Client: The target is a transcriptional regulator with this sequence: MRFEKRLGDRDAWSIGDGCSAGRVLDLLSTRTVFMVVRECFYGTTRFEDFVARIGASAPSVSRALKQLESAGVVTRTPYQEPGKRARDEYRLTEAGEDLLPVFLSLIRWGDTYLQDGHPPLAFVEADSGRPLSVRVTADPAPDPSSDDIEIRLHPAWRRD

The starting minibinder is: MSASLDDFTPAEREMLRSAMRLYRRIKAAGDEEAAEEFKDLILYFEHNGFSEEEVLEAMEEYR

Predicted complex (target, then binder):
């Protein structure tokens, strides 16, 4: 990577707080916030299930959901079971769904470097069973949606 | 108690316990960080149709 000539003097310019990577890290600032996004991709929608499946405190999960909603990553819709109080379900917005390549890229890096050759889950194209990869490309072809992905136990998983 | 704990899920009861702990910190020392966290917990319940009175009454179970 290199800067164009007019940006070659790093001391002569600044974008200040305009760094997109910095703004993403401010939003995805805790483990719990990212784990809520992960659970959204896994189909989790209810506060109780987020708490149970993440294993974090209920207050931290509630704060993470509020932060993600305020940022436009998730949205709330009410649901009500007979005889019970109405509560909210949470689902990814279009902006939230666009985090899919980020989510899969982090998992691929973790599978490669942090699992000692024994990654637990494989992400495949649902119709074909073909493994998915995330690539940096100039190709304009659209990415698959999260609805087209199946999660399988990885054949290398054996954590004894 | 007029507000039954049966109206709260297990995760919401954990929220009530945390709210009671924050309330004690606010009363003991005027803890501004605890006050902001407490307000956030109350907002969760308001968004799910609980009144502030219902929540405060239910919190008393964790005094």
């Amino acid at each position: 990577m290199r800067f164009e000539k007019r940006l070659g003097d790093r001391d002569a310019w600044s974008i200040g707080d305009g760094c997109s990577a910095g703004r993403v890290l401010d939003l995805l600032s805790t483990r719990t916030v990212f784990m809520v996004v992960r659970e959204c991709f896994y189909g989790t929608t209810r506060f109780e299930d987020f708490v149970a499946r993440i294993g974090a405190s209920a207050p931290s999960v509630s704060r993470a959901l509020k932060q993600l909603e305020s940022a436009g990553v998730v949205t709330r819709t009410p649901y009500q079971e007979p005889g019970k109080r109405a509560r909210d379900e949470y689902r990814l917005t279009e902006a939230g769904e666009d985090l899919l390549p980020v989510f899969l890229s982090l998992i691929r890096w973790g599978d490669t470097y942090l699992q000692d050759g024994h990654p637990p889950l494989a992400f495949v194209e649902a119709d074909s069973g073909r493994p998915l990869s995330v690539r940096v490309t100039a190709d304009p072809a659209p990415d698959p949606s999260s609805d087209d992905i199946e999660i399988r136990l990885h054949p290398a998983w054996r954590r004894d | 108690m007029s507000a039954s704990l049966d109206d709260f899920t297990p995760a919401e009861r954990e929220m009530l316990r945390s709210a009671m702990r924050l309330y004690r910190r606010i009363k003991a020392a005027g803890d501004e960080e605890a006050a902001e966290e407490f307000k956030d917990l109350i907002l969760y319940f308001e968004h799910n149709g609980f009144s502030e009175e219902e929540v405060l009454e239910a919190m008393e179970e964790y005094r």

Consultant: All structures and outcomes here are computed, and no experiment backs them.

Client: What happens to the binder with histidine in place of Phe8, leucine in place of Glu14 and valine in place of Gly49?

Consultant: The predicted effect is strongly negative, and no reliable bound arrangement emerges. Originally, Glu14 hydrogen-bonds to the backbone of target Ala58, which leucine's side chain cannot do. Gly49 makes a backbone hydrogen bond to target Arg85, from a loop that may not accommodate branched valine. Phe8 only grazes the target.

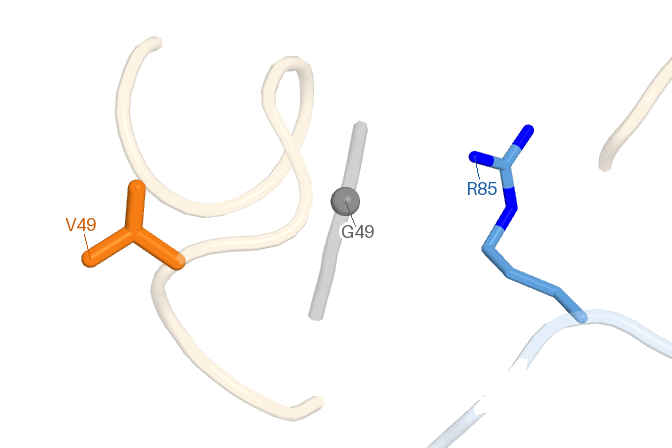
Valine in place of Gly49 near target Arg85, overlaid on the earlier pose, with the old side chain gray, the new one orange and target residues blue. Dashes in these pictures mark polar contacts in a single prediction; the text goes by what most predictions agree on, which may be fewer bonds.

Client: And glutamine in place of Asp7, with asparagine in place of Phe50?

Consultant: This variant is expected to be a far weaker binder, with no dependable placement. In the starting design, Asp7 has a backbone hydrogen bond to target Arg87, and Phe50 rests against target Arg85. Removing a negative charge and an aromatic ring may weaken the hold on these arginines.

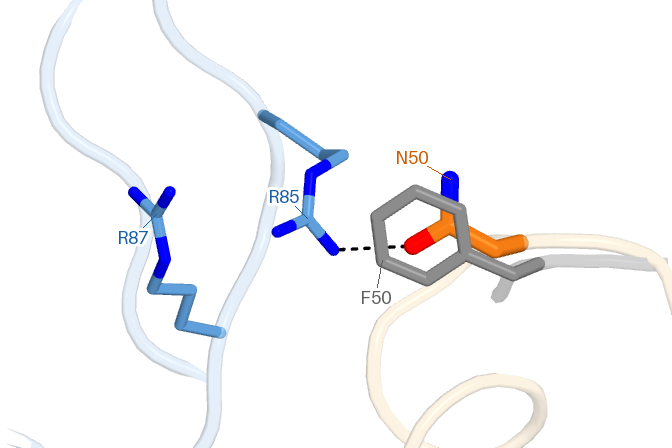
Asparagine in place of Phe50, with target Arg85 and Arg87.

Client: What about lysine in place of Ala11, phenylalanine in place of Leu41 and glutamate in place of His47?

Consultant: It comes out far behind in the prediction, and its position is uncertain. Ala11 sits against the target's hydrophobic Phe47 and Val51, plausibly poor surroundings for a charge. Leu41 touches target Pro59 and His47 touches target Arg76, so any of these edits could contribute.

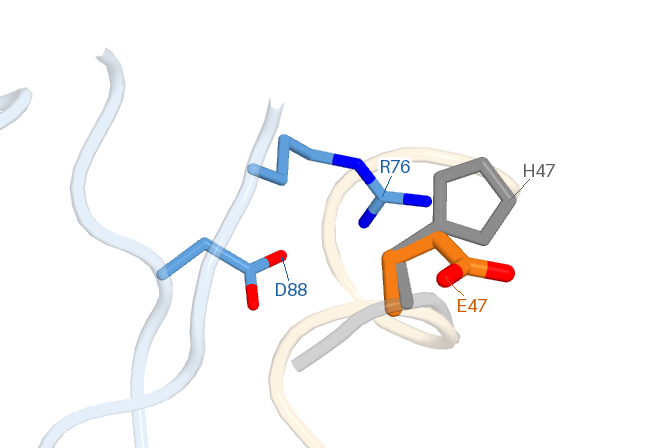
Glutamate in place of His47, overlaid on the earlier pose, with target Arg76 and Asp88.

Client: Suppose we put valine in place of Met15 and tyrosine in place of Phe50?

Consultant: That is predicted to impair binding severely, leaving no trustworthy docked structure. Met15, on the binder's first helix, spans target Phe47, Ala58, Pro59 and Ser62, and valine may be too short for that. Tyrosine also adds a hydroxyl to the ring beside target Arg85.

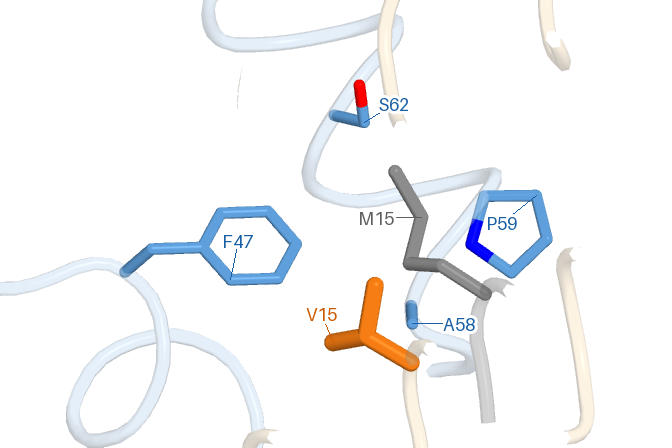
Valine in place of Met15, with target Phe47, Ala58, Pro59 and Ser62.

Client: How does the binder fare with valine in place of Ala11, serine in place of Asn48 and arginine in place of Phe50?

Consultant: These edits are predicted to destabilize the complex greatly, and its geometry is unresolved. Serine may fall short of the hydrogen bond Asn48 makes to the backbone of target Asp88, while Arg50 would put a positive charge beside target Arg85. Valine's own effect cannot be separated out.

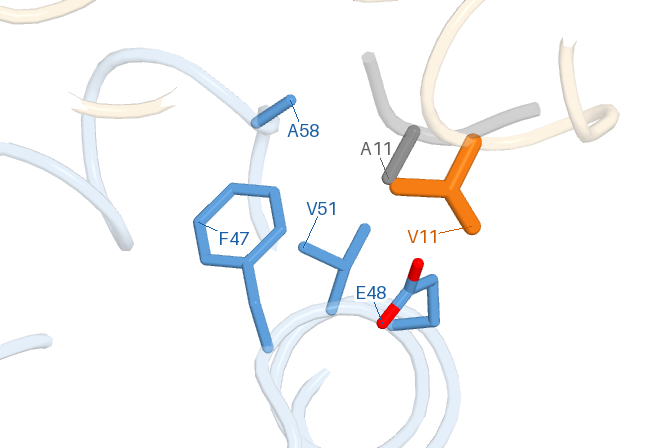
Valine in place of Ala11, with target Phe47, Glu48, Val51 and Ala58.

Client: What about serine in place of Phe8, valine in place of Tyr44 and tryptophan in place of Phe50?

Consultant: The variant falls far behind in the prediction, without a credible binding mode. Valine removes the ring that Tyr44, on the second helix, lays against target Phe47. Tryptophan may be too bulky where Phe50 meets target Arg85.

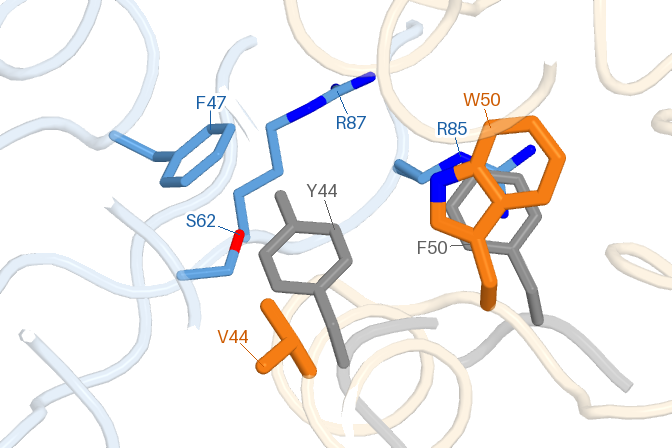
Valine in place of Tyr44 and tryptophan in place of Phe50, with target Phe47, Ser62, Arg85 and Arg87.

Client: And tryptophan in place of Glu12, tyrosine in place of Met15 and glutamine in place of Gly49?

Consultant: A much weaker binder is expected, and it cannot be placed reliably. Tryptophan cannot form Glu12's salt bridge with target Arg87. A rigid ring may also fit badly where flexible Met15 lies, and glutamine could disturb the binder's loop.

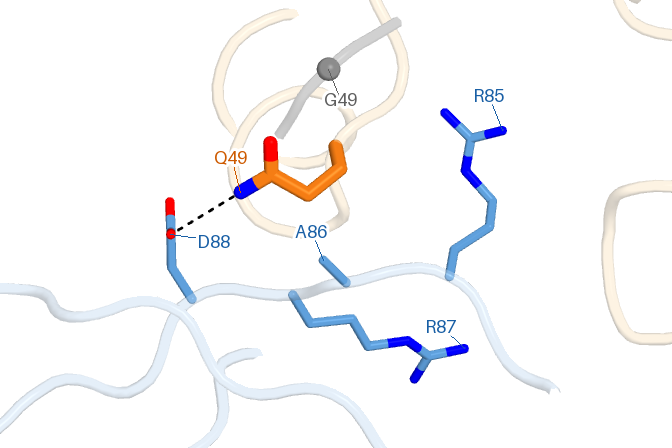
Glutamine in place of Gly49, with target Arg85, Ala86, Arg87 and Asp88.

Client: What follows from glutamate in place of Asp7, glycine in place of Glu12 and arginine in place of Glu54?

Consultant: The predicted effect is heavily negative, with no convincing bound structure. Glu12 and Glu54 pair with target Arg87 and Arg85, respectively. This variant removes both acids and reverses one charge, which probably matters more than lengthening Asp7.

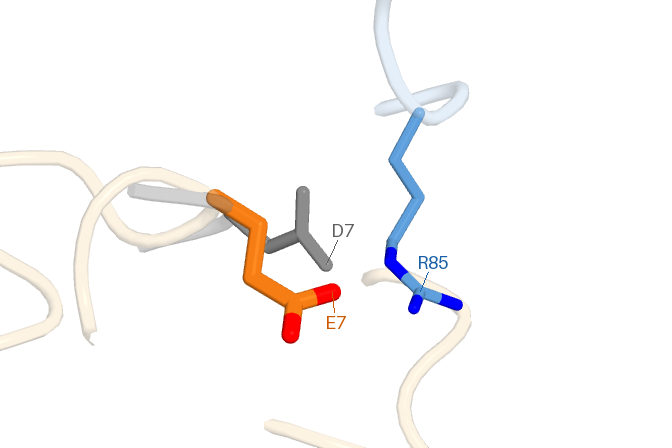
Glutamate in place of Asp7, overlaid on the earlier pose, with target Arg85.

Client: How about leucine in place of Met15 and aspartate in place of His47?

Consultant: This is predicted to impair binding, so the starting sequence remains the best design so far. Leu15 keeps methionine's partners, and Asp47 even adds a salt bridge and a backbone hydrogen bond to target Arg76. The contacts don't explain the decline.

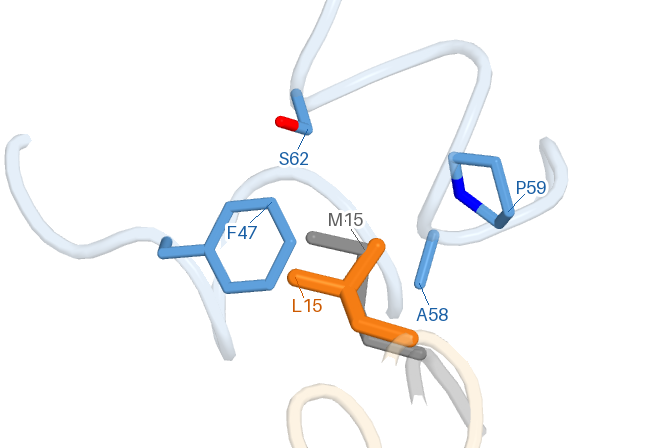
Leucine in place of Met15, with target Phe47, Ala58, Pro59 and Ser62.

Client: What about phenylalanine in place of Ala11, aspartate in place of Glu37 and phenylalanine in place of Tyr62?

Consultant: The variant comes out ahead in the prediction and becomes the best design so far, with all three edits carried forward. Phe11 lies against target Phe47, Glu48 and Val51, plausibly covering that patch better than alanine, though alanine's backbone hydrogen bond to Glu48 goes. Glu37 had no lasting contact, whereas Asp37 touches target Pro59 and forms a salt bridge with target Arg63. Binder position 62 stays clear of the target.

Elsewhere, Asp7 gains a salt bridge with target Arg85, and Asp40 gains contacts with target Pro59 and Ser62, while Thr9 and Glu14 lose hydrogen bonds. No single edit can take the credit.

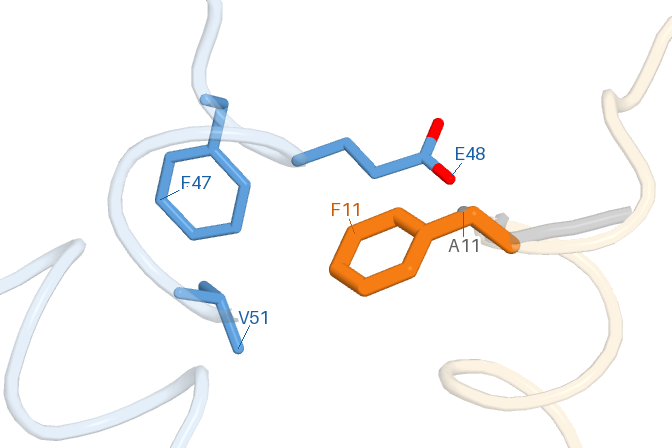
Phenylalanine in place of Ala11, with target Phe47, Glu48 and Val51 and the earlier binder overlaid on the new pose.

Client: From there, what about glutamine in place of Asp37 and aspartate in place of Glu54?

Consultant: Predicted binding is essentially unchanged, and neither edit is kept. Gln37 still touches target Pro59 but loses the salt bridge to target Arg63, which binder Glu36 picks up, perhaps compensating. Asp54 and Asp7 no longer pair with target Arg85, so those bridges seem dispensable here.

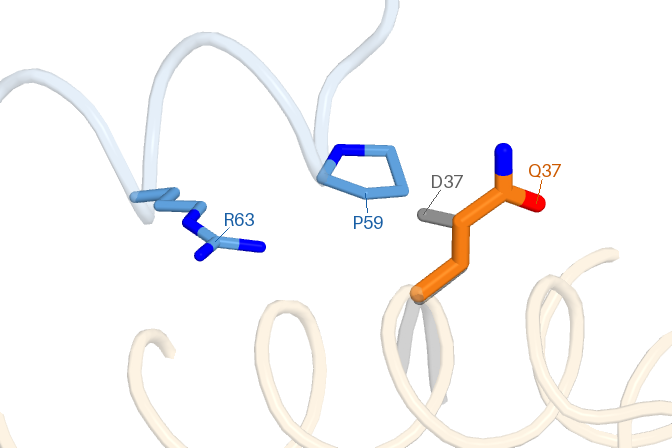
Glutamine in place of Asp37, with target Pro59 and Arg63.

Client: And glycine in place of Asp6, valine in place of Thr9 and phenylalanine in place of Leu41?

Consultant: The complex is predicted to be greatly destabilized. Yet Gly6 keeps the backbone hydrogen bond to target Lys84, Val9 still brushes target Arg87, and Phe41 meets target Ala58 and Pro59 as leucine did. Crowding by the ring or a looser binder loop is possible, but the contacts show no cause.

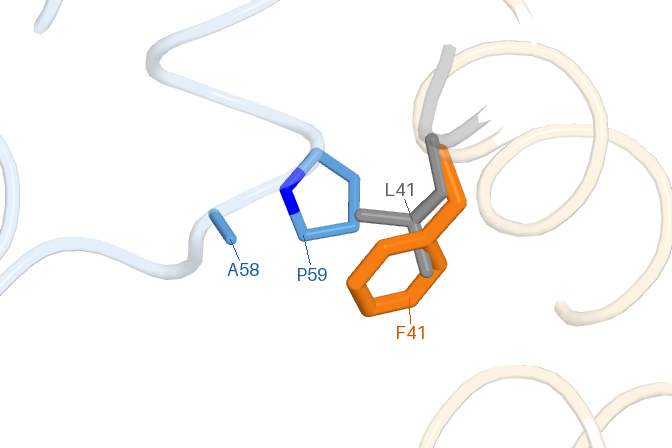
Phenylalanine in place of Leu41, with target Ala58 and Pro59.

Client: What happens with phenylalanine in place of Tyr44 and tyrosine in place of His47?

Consultant: The predicted effect is negative. The new rings keep the old partners, target Phe47 and Arg76 respectively, but binder Met15 loses contact with target Phe47. The edits may subtly rearrange packing around that ring.

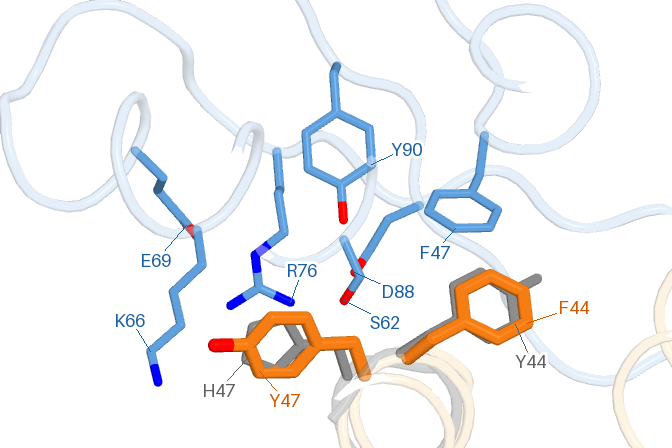
Phenylalanine in place of Tyr44 and tyrosine in place of His47, with nearby target residues including Phe47 and Arg76.

Client: Suppose we use alanine in place of Leu43, methionine in place of Tyr44 and tyrosine in place of Phe50?

Consultant: That lands far behind the best design so far in the prediction. Ala43 scarcely reaches target Lys66, where leucine rested. Met44 still touches target Phe47, but Met15 no longer does. Tyr50 trades packing against target Arg87 for a hydrogen bond, and His47 gains one to target Arg76, while Asp7's salt bridge and Asn48's hydrogen bond disappear. The new bonds apparently cannot offset the losses.

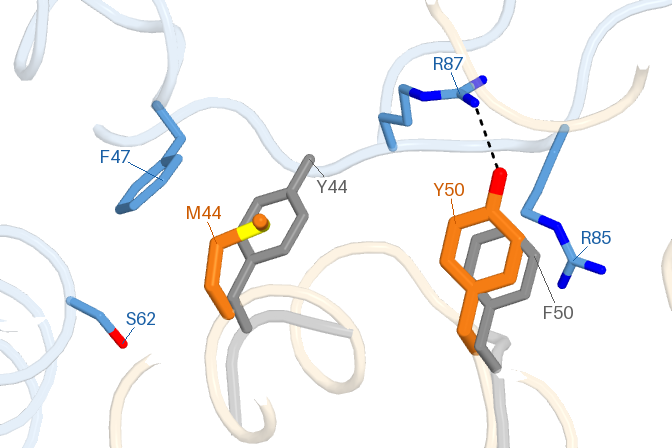
Methionine in place of Tyr44 and tyrosine in place of Phe50, with target Phe47, Ser62, Arg85 and Arg87.

Client: What about tyrosine in place of Phe11 and aspartate in place of Glu36?

Consultant: We should expect a weaker binder. Tyr11 keeps target Phe47 and Glu48 but loses Val51, and Met15 loses target Ala58. Position 36 only skims target Arg63 either way, so the likelier cause is the added hydroxyl at a largely hydrophobic patch.

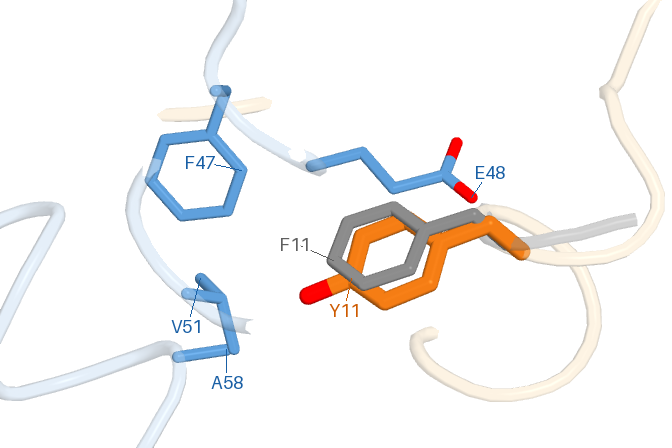
Tyrosine in place of Phe11, with target Phe47, Glu48, Val51 and Ala58.

Client: And alanine in place of Asp40, with aspartate in place of Leu43?

Consultant: This pair is predicted to improve binding, and both edits join the best design so far. Asp43 turns leucine's packing against target Lys66 into a salt bridge. Ala40 gives up a salt bridge to target Arg63 but still nestles against Pro59 and Arg63, keeping its backbone hydrogen bond to target Ser62. A small residue there and an acid facing the lysine may suit this helix, although binder Lys39 now sits near the like charge of Lys66.

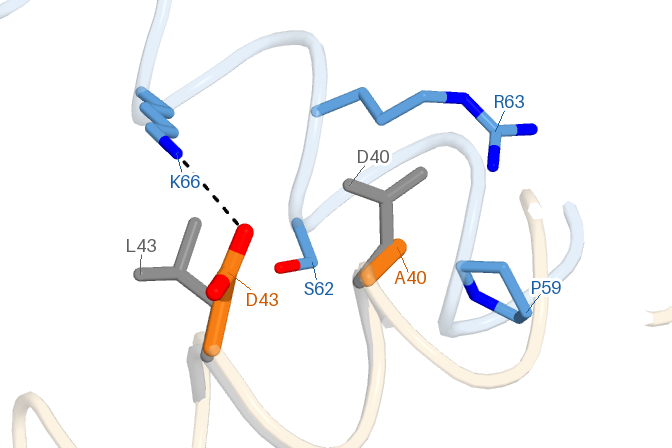
Alanine in place of Asp40 and aspartate in place of Leu43, with target Pro59, Ser62, Arg63 and Lys66.

Client: On that design, what about glutamate in place of Asp7 and glutamate in place of Ser18?

Consultant: The two designs come out about level in the prediction, so neither edit is retained. Glu7 preserves the salt bridge to target Arg85 and the backbone hydrogen bond to target Arg87, adding some packing against Arg85. Position 18 has no persistent contact either way.

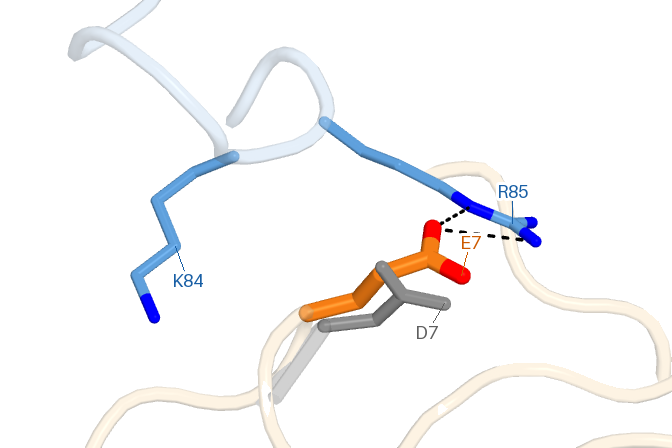
Glutamate in place of Asp7, with target Lys84 and Arg85.

Client: How about tyrosine in place of Glu12, phenylalanine in place of Met15 and glycine in place of Glu54?

Consultant: Binding is predicted to be badly impaired, with no reliable placement. The acids that paired with target Arg87 and Arg85 are both gone, and a ring may not fit where Met15 meets target Phe47 and Ala58. Glycine could also loosen the binder's third helix.

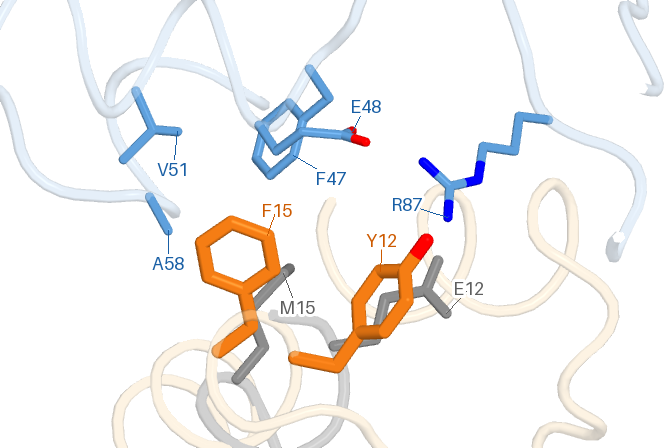
Tyrosine in place of Glu12 and phenylalanine in place of Met15, with target Phe47, Glu48, Val51, Ala58 and Arg87.

Client: And serine in place of Asp37, with tryptophan in place of Tyr44?

Consultant: The predicted effect is large and negative. Ser37 still touches target Pro59 but reduces the salt bridge with target Arg63 to a hydrogen bond. Trp44 still meets target Phe47. Since losing Asp37's charge was tolerated earlier, tryptophan's bulk is a suspect, though the contacts don't settle it.

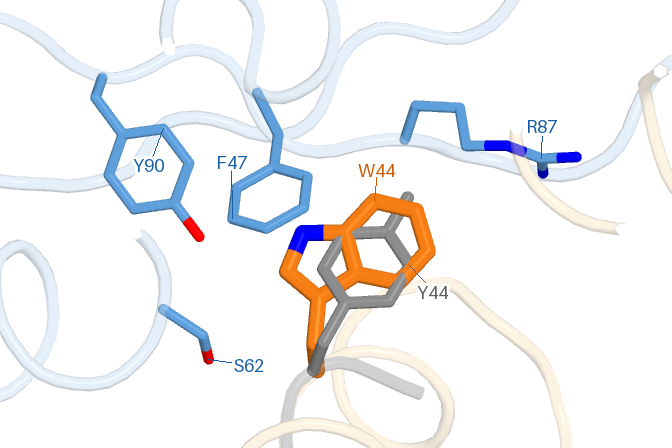
Tryptophan in place of Tyr44, with target Phe47, Ser62, Arg87 and Tyr90.

Client: Which design is best overall?

Consultant: The one carrying Phe11, Asp37, Ala40, Asp43 and Phe62. It is expected to bind far more strongly than the starting design, and its interface is modelled with confidence.

Its sequence is: MSASLDDFTPFEREMLRSAMRLYRRIKAAGDEEAAEDFKALIDYFEHNGFSEEEVLEAMEEFR

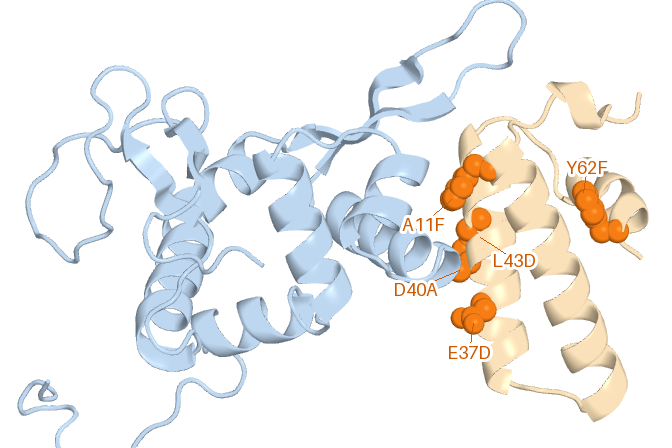
The final complex, with the target pale blue, the binder pale orange and the side chains that differ from the start as orange spheres.

Client: So what does this target want from a binder?

Consultant: The predictions favor hydrophobic packing flanked by acids. Around target Phe47, Val51, Ala58 and Pro59, they favor phenylalanine at binder position 11, methionine at 15, small alanine at 40, leucine at 41 and tyrosine at 44.

The target's positive residues are met by Asp7 and Glu54 at Arg85, Glu12 at Arg87, Asp37 at Arg63 and Asp43 at Lys66. Glutamate also serves at 7, and the bridges from 37 and 54 seem less essential. Binder His47, Asn48, Gly49 and Phe50 hold the target's strands and loop at Arg76 and from Arg85 to Asp88.

Because edits came in groups, individual preferences remain inferences. The predictions argue against tyrosine or lysine at 11, larger rings at 15, 41, 44 or 50, replacing Gly49, and removing the acid at 12. They also caution against judging by salt bridges alone, since a variant can gain one and still fall behind.